The target is a transposase IS200-like domain-containing protein from Xanthomonadales. Its binding site spans several strands, a helix and nearby loops, and mixes arginines with aromatic and aliphatic side chains.

Target sequence: MPRQPRLELPGVPLHVTQRGVNRCAIFLDDEDRHHYRRVLREACRRHGVCVHAFVLMDNHVHLLLSAVQSGVISQALRRAGQAYVQAFNLRHGRCGTLWQGRFKSSLVDSDAYALRVIRYIELNPVRAAMVERPDHYRWSSVHTTSPRFQ

The starting design is a 68-residue minibinder: MSELEREVEIYNKIKADIFEEMGDVLEAMEKSGGEEFDRLYDKHEYLMEQYNKVQRAKLEVLKKIAKQ

Backbone model:
Amino acid sequence: MPRQPRLELPGVPLHVTQRGVNRCAIFLDDEDRHHYRRVLREACRRHGVCVHAFVLMDNHVHLLLSAVQSGVISQALRRAGQAYVQAFNLRHGRCGTLWQGRFKSSLVDSDAYALRVIRYIELNPVRAAMVERPDHYRWSSVHTTSPRFQ
Amino acid sequence: MSELEREVEIYNKIKADIFEEMGDVLEAMEKSGGEEFDRLYDKHEYLMEQYNKVQRAKLEVLKKIAKQ
């Protein structure tokens, strides 16, 4: 069957998930997470994408994004994902795919669901256990004083 | 209310039900690990796909309304 285009609507947040192949880790250390944040931020700024929330787990990511132009979220994520895989492979001496297929997404056009997504992303106990330190906002947006990436 | 508008209302109800289930799955994922987390993660991805299918169907009805 032909692949359906992803639904992106101007001003409506998009909940994005993406997992490593075979549930393998996509972040082996803090430097990997710093690099992912950097390429994601650069791609989102280039394409006019707002990042409302994020969490960078060992083997998957959750993002809440929006934009005023249709299609730019997909472009930003494709750019960031490709840049990250290239850097990850170079840094760790590997080749091949890192992501389990394309990112998955759904529109968040319900305030009730948006709150549950934000709660999961920013208050997830597994995420909290991973931060453990006073630098508690490294891997999640919950502690930033700005809605934008630092 | 026209028949097309009634159809949109039905899709909105289905979407709300899917969102409720997706939220429940997210909460369960928060309290889970190992194989249970993986199963819930796959279920959440399945629900995202179902939501998108219903949303596309709704958009087709809205297009018909706009052409009237």

The binder's first helix lies along the target helix carrying Tyr113, Arg116 and Tyr120, while its second mostly faces the strands and loops. All structures and effects here come from computation, not from experiment. Each step is compared with the baseline, meaning the best design up to that point.

With aspartate in place of Glu27, the complex is predicted to form about as readily as before. This first-helix residue makes a salt bridge with the target's Arg116, and the shorter acid still reaches it, which probably explains the tie. The baseline keeps glutamate.

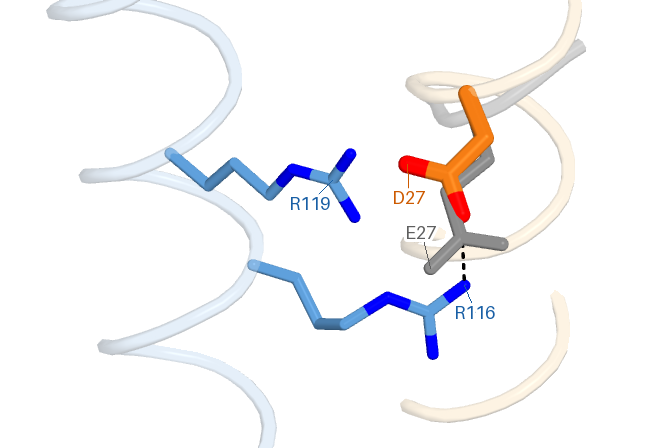
Aspartate (orange) in place of Glu27 (gray), with the target's Arg116 and Arg119 in blue. In every panel, a dashed line is a polar contact in that particular model; the description keeps to bonds found in a majority of the models.

Leucine in place of Asp42, on the second helix, gives a binder predicted to be about equally good. Leucine cannot make the aspartate's salt bridges with the target's Arg19 and Arg23, so these may contribute little, although its own placement is uncertain. Aspartate stays.

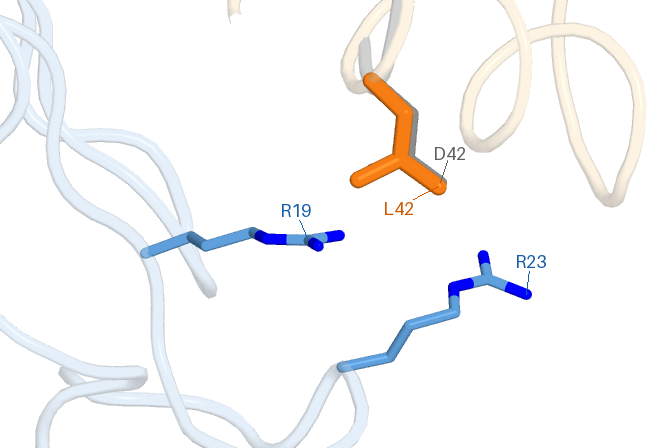
Leucine in place of Asp42, beside the target's Arg19 and Arg23.

With glutamate in place of Asp24 and tryptophan in place of Asp42, the modelled complex weakens. Asp24 pairs with the target's Arg116 from the first helix, and Asp42 with Arg19 and Arg23. Neither replacement can be placed reliably. Since leucine is tolerated at 42, lost charge alone is an unlikely cause, but either the bulky ring or the longer acid could be responsible.

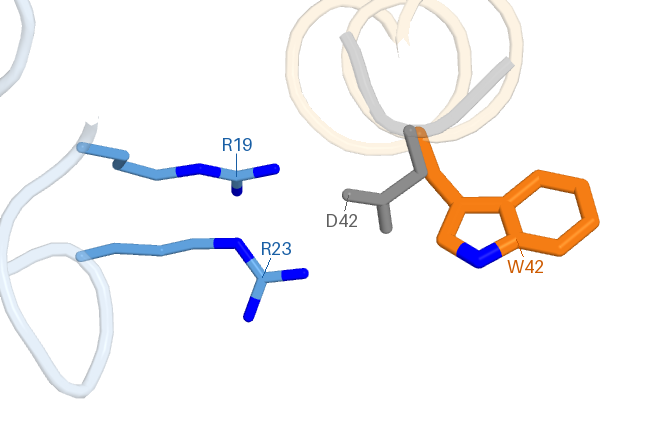
Tryptophan in place of Asp42, overlaid on the earlier design's pose near the target's Arg19 and Arg23.

Alanine in place of Gly23 loosens the binder's predicted hold. The glycine's backbone hydrogen bonds to the target's Arg116, so the first helix comes close here. Alanine normally suits a helix better, which suggests that its methyl group lacks room, though there is no dependable structure to confirm it.

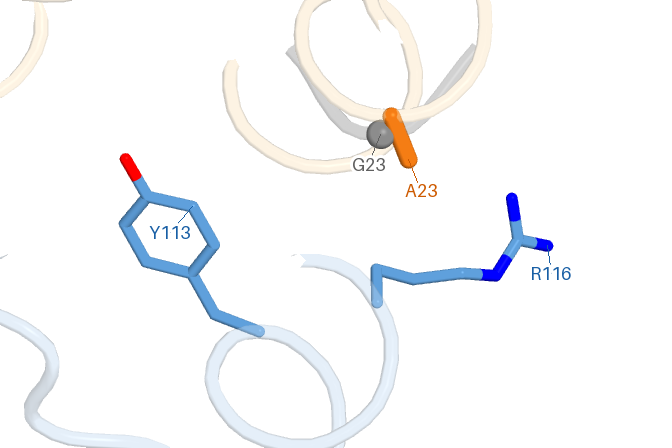
Alanine in place of Gly23, with the target's Tyr113 and Arg116.

If the binder takes tyrosine in place of Asp38 and proline in place of Tyr41, the complex is expected to form less readily. In the baseline, Asp38 forms a salt bridge with the target's Arg23, and Tyr41 rests against its Arg19 and His60. The new arrangement is unresolved. Proline may distort the second helix, but this step cannot separate that from the loss of either original side chain.

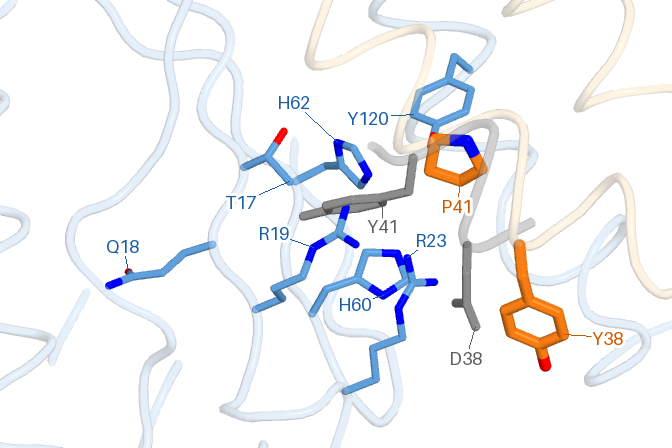
Proline in place of Tyr41 and tyrosine in place of Asp38, near the target's Arg19, Arg23 and His60.

Alanine in place of Glu49 leaves predicted binding about the same. This second-helix glutamate only grazes the target's Lys104, so there is probably little to lose. The alanine's position is uncertain, and the mutation is not carried forward.

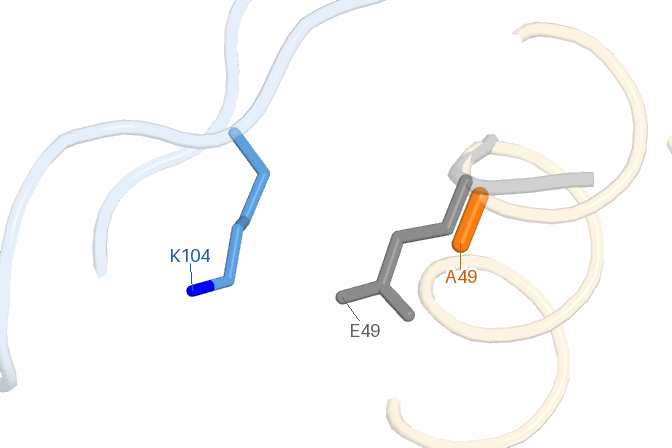
Alanine in place of Glu49, beside the target's Lys104.

Owing to asparagine in place of Leu26 and tryptophan in place of Met29, the computed complex weakens. Leu26 sits against Tyr113, Val117 and Tyr120 on the target helix, and Met29 also covers Tyr120. A polar amide may suit that greasy patch poorly, and tryptophan may crowd it, but the variant has no trustworthy pose and neither mutation is tested alone.

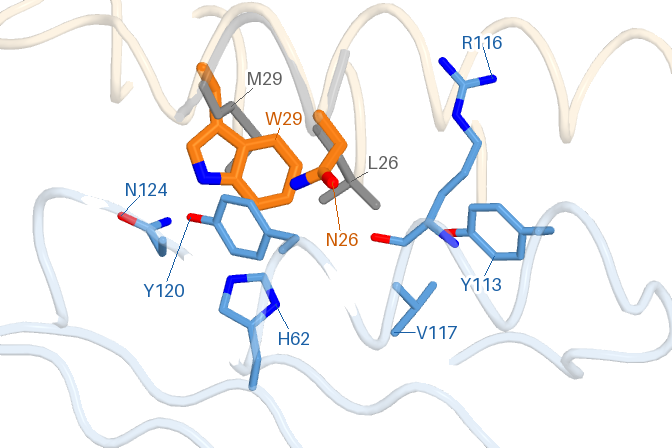
Asparagine in place of Leu26 and tryptophan in place of Met29, overlaid on the earlier pose by the target's Tyr113, Val117 and Tyr120.

Histidine in place of Asn52 leaves the modelled grip looser than the baseline's. From the second helix, the asparagine hydrogen bonds to the backbone of the target's Ser105. Such bonds depend on distance and angle, which a ring may fail to reproduce, though where the histidine settles is unclear.

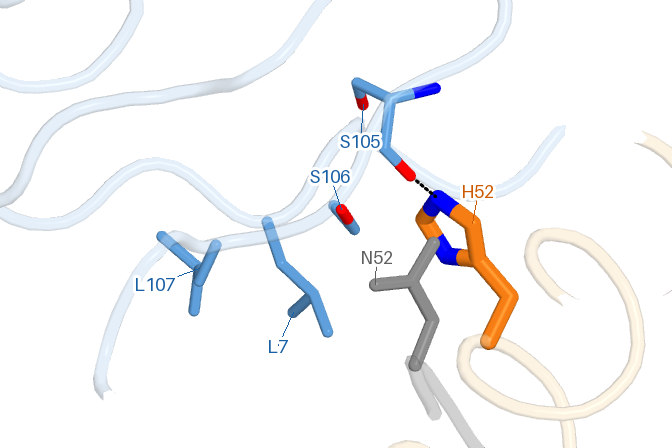
Histidine in place of Asn52, with the target's Leu7, Ser105, Ser106 and Leu107.

Given histidine in place of Met48, the complex is predicted to form less readily. This second-helix methionine lies across the target's strands, touching His15, Thr17, Lys104, Ser105 and Ser106. The histidine cannot be located with confidence, but a rigid, polar ring plausibly follows that surface less well than a flexible, nonpolar chain.

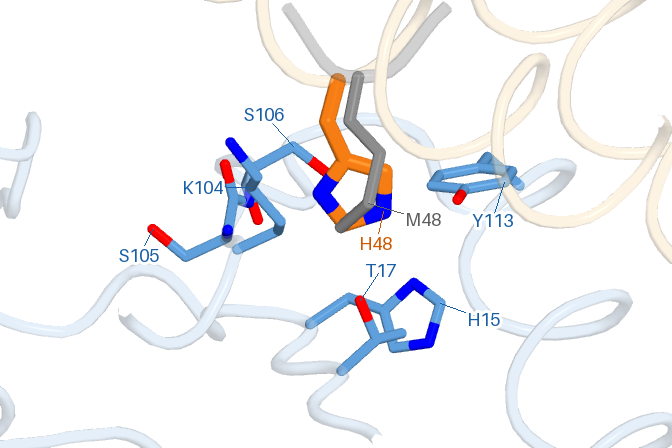
Histidine in place of Met48, among the target's His15, Thr17, Lys104, Ser105 and Ser106.

Glutamate in place of Tyr41 makes for a weaker predicted binder. An acid might seem a natural partner for the target's Arg19, yet no reliable pose emerges. The tyrosine's broad contact with that arginine and with His60 appears to be worth more than a complementary charge.

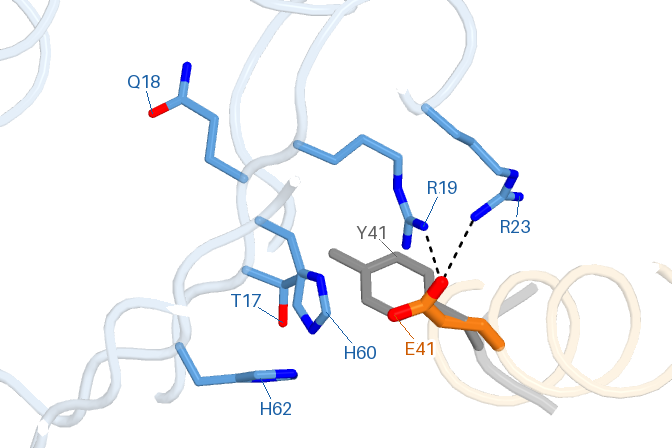
Glutamate in place of Tyr41, near the target's Arg19, His60 and His62.

With arginine in place of Gly23, the modelled complex weakens. Its geometry is uncertain, but it brings bulk and positive charge to where the binder's backbone meets the target's Arg116. Since neutral alanine also does worse, limited space is a simpler explanation than repulsion alone.

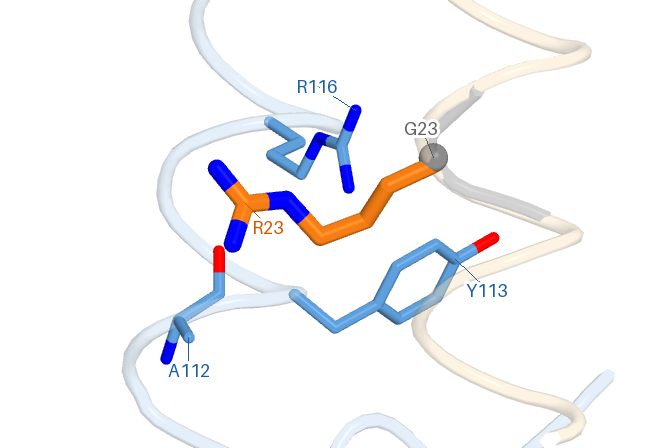
Arginine in place of Gly23, overlaid on the earlier pose beside the target's Ala112, Tyr113 and Arg116.

Isoleucine in place of Phe19 and leucine in place of Tyr51 leave the predicted hold much as it was. On the first helix, Phe19 touches the target's Asp109, Ser110 and Tyr113, whereas isoleucine keeps only Tyr113. On the second, Tyr51 lies against the target's Leu107 and hydrogen bonds to Asp109, whereas leucine just brushes Ser106 and Leu107.

Elsewhere, the binder's Gln55 gains contact with Leu107, while its Leu26 and His44 lose theirs with Tyr113. The tie suggests that neither aromatic ring is essential. The starting design remains the baseline.

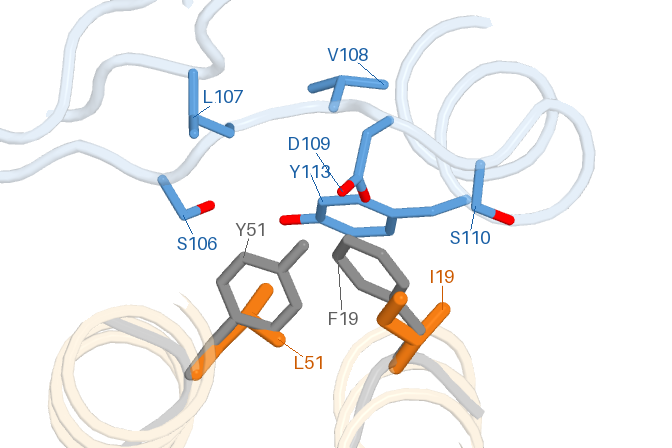
Isoleucine in place of Phe19 and leucine in place of Tyr51, with the target's Leu107, Asp109, Ser110 and Tyr113.

If the binder takes threonine in place of Phe19 and tryptophan in place of Glu30, the complex is predicted to form more readily. Threonine retains only the contact with the target's Tyr113, and the binder's Gln55 again picks up Leu107. Late in the first helix, Glu30 touches just the target's Tyr120, while tryptophan spreads over Arg119, Tyr120, Leu123 and Arg127.

A large indole suits both nonpolar side chains and the flat faces of arginines, so it is a plausible source of the gain, but neither mutation is isolated. Both enter the baseline.

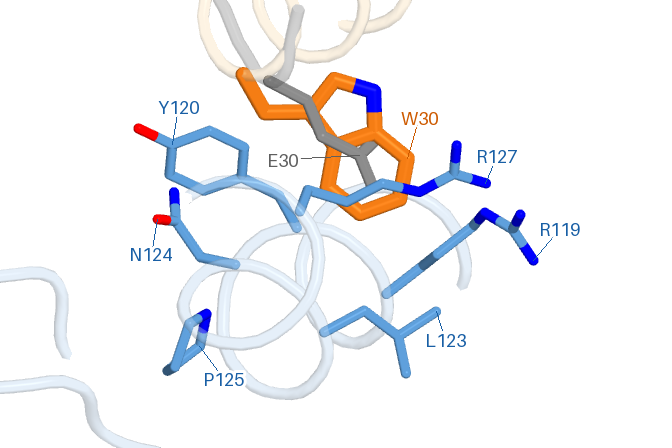
Tryptophan in place of Glu30, with the target's Arg119, Tyr120, Leu123 and Arg127.

Tyrosine in place of Phe37 yields a far stronger predicted binder. The phenylalanine, early in the second helix, simply leans on the target's His60. Tyrosine hydrogen bonds to the target's His60, Tyr120 and Asn124, and nestles against His60, Asn124 and Arg127. The only chemical addition is a hydroxyl, which can both donate and accept hydrogen bonds, and it seems to satisfy a polar cluster where the target's strand and helix meet. The mutation is kept.

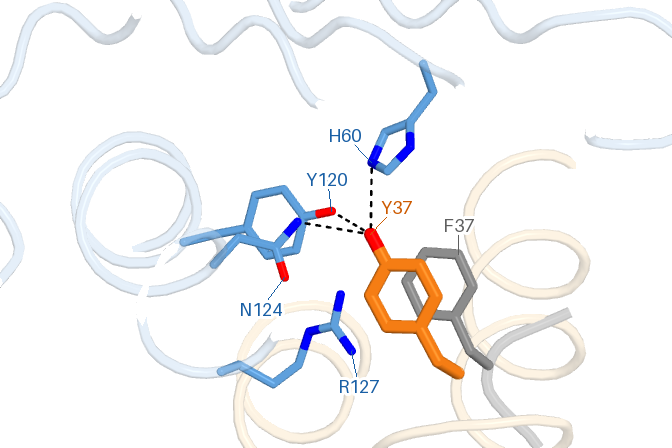
Tyrosine in place of Phe37, with the target's His60, Tyr120, Asn124 and Arg127.

Owing to methionine in place of Tyr41, the computed complex weakens. Methionine still touches the target's Arg19 and His60 and adds Thr17 and His62. Elsewhere, the binder's Glu20 and Gly23 gain polar contacts with Arg116, but its Glu27 loses a salt bridge to Arg119, and its Ser32 and Tyr37 lose hydrogen bonds to Arg127 and Asn124, respectively.

This mixed exchange does not clearly explain the result, although the ring may help keep the neighboring contacts aligned. Tyr41 stays.

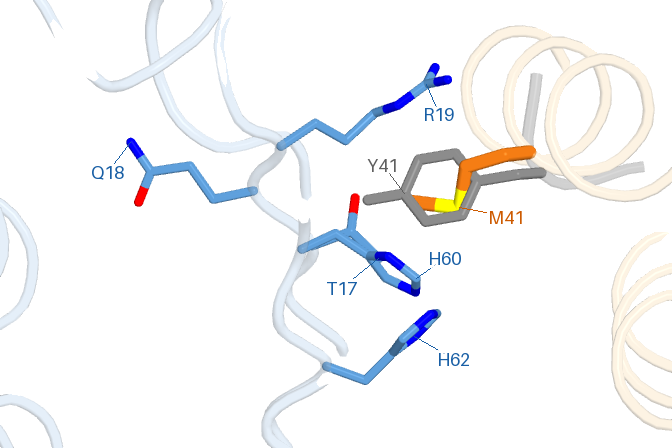
Methionine in place of Tyr41, with the target's Thr17, Arg19, His60 and His62.

Valine in place of Met29 and lysine in place of Ser32 leave the expected hold far looser. Met29 covers the target's Tyr120, and Ser32, in the loop between the binder's helices, hydrogen bonds through its backbone to Arg127. Valine is shorter and less comfortable in a helix, and lysine might reshape the turn. Without a credible structure or separate tests, both ideas are conjecture, and the baseline is unchanged.

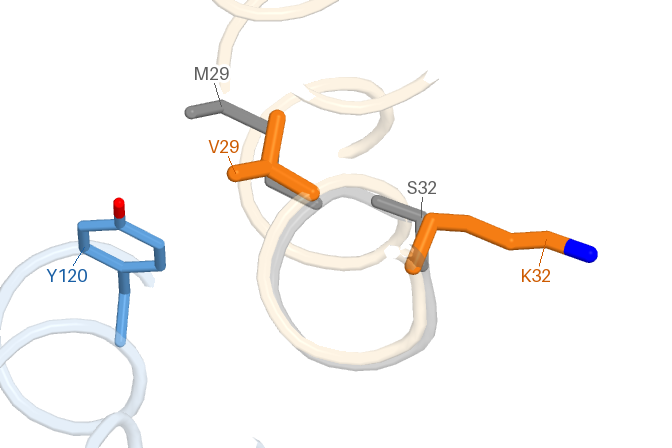
Valine in place of Met29 and lysine in place of Ser32, with the target's Tyr120.

With histidine in place of Tyr51, the complex is predicted to form more readily. The tyrosine's packing against the target's Leu107 and its hydrogen bond to Asp109 give way to glancing contact with Ser106, Leu107 and Asp109. The binder's Tyr37 also loses packing against His60 and Asn124, while keeping its hydrogen bonds. These contacts do not account for the improvement, but the mutation is carried forward.

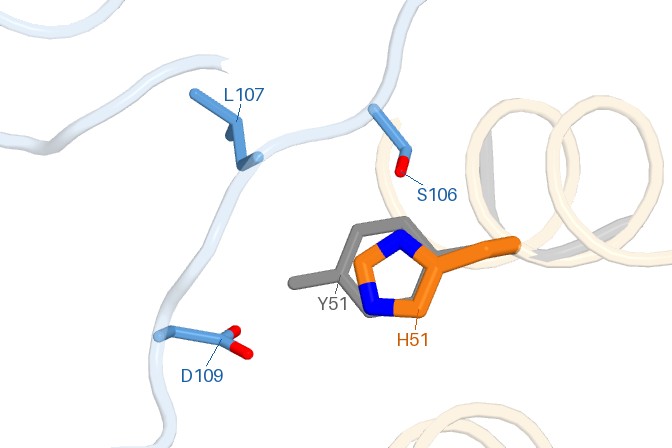
Histidine in place of Tyr51, with the target's Ser106, Leu107 and Asp109.

The best design overall carries Thr19, Trp30, Tyr37 and His51. It is predicted to bind far better than the starting design, and its interface is modelled with confidence.

Final sequence: MSELEREVEIYNKIKADITEEMGDVLEAMWKSGGEEYDRLYDKHEYLMEQHNKVQRAKLEVLKKIAKQ

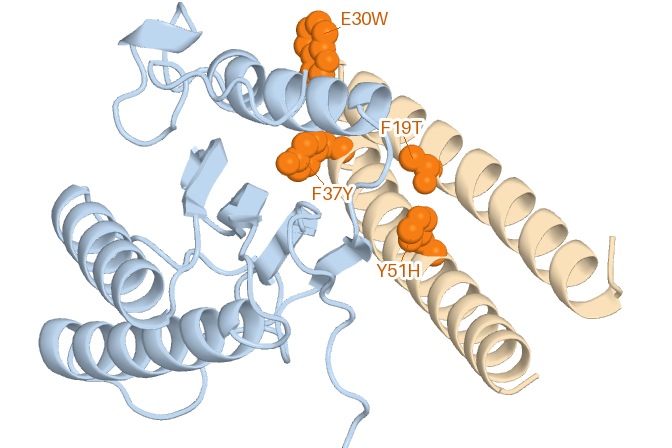
The final complex, with the target pale blue, the binder pale orange and the side chains that differ from the start as orange spheres.

For this target, the predictions favor above all a tyrosine at binder position 37, hydrogen bonding to the target's His60, Tyr120 and Asn124. Along the target helix, they favor glycine at 23 beside Arg116, nonpolar cover from Leu26 and Met29, and tryptophan at 30 over Tyr120 and Leu123, accompanied by threonine at 19. Of those, only the glycine is tested on its own. Across the strands, they favor tyrosine at 41, flexible methionine at 48 and asparagine at 52 to meet the backbone of Ser105. Histidine is preferred at 51 for unclear reasons, while the acids at 27, 42 and 49 each tolerate the single replacement tried.

The predictions argue against adding a side chain at 23, replacing the ring at 41 with an acid or a flexible chain, and putting histidine at 48 or 52. Paired mutations also suggest caution with proline in the second helix, polarity at 26, a longer acid at 24 alongside bulk at 42, and especially valine at 29 combined with lysine at 32.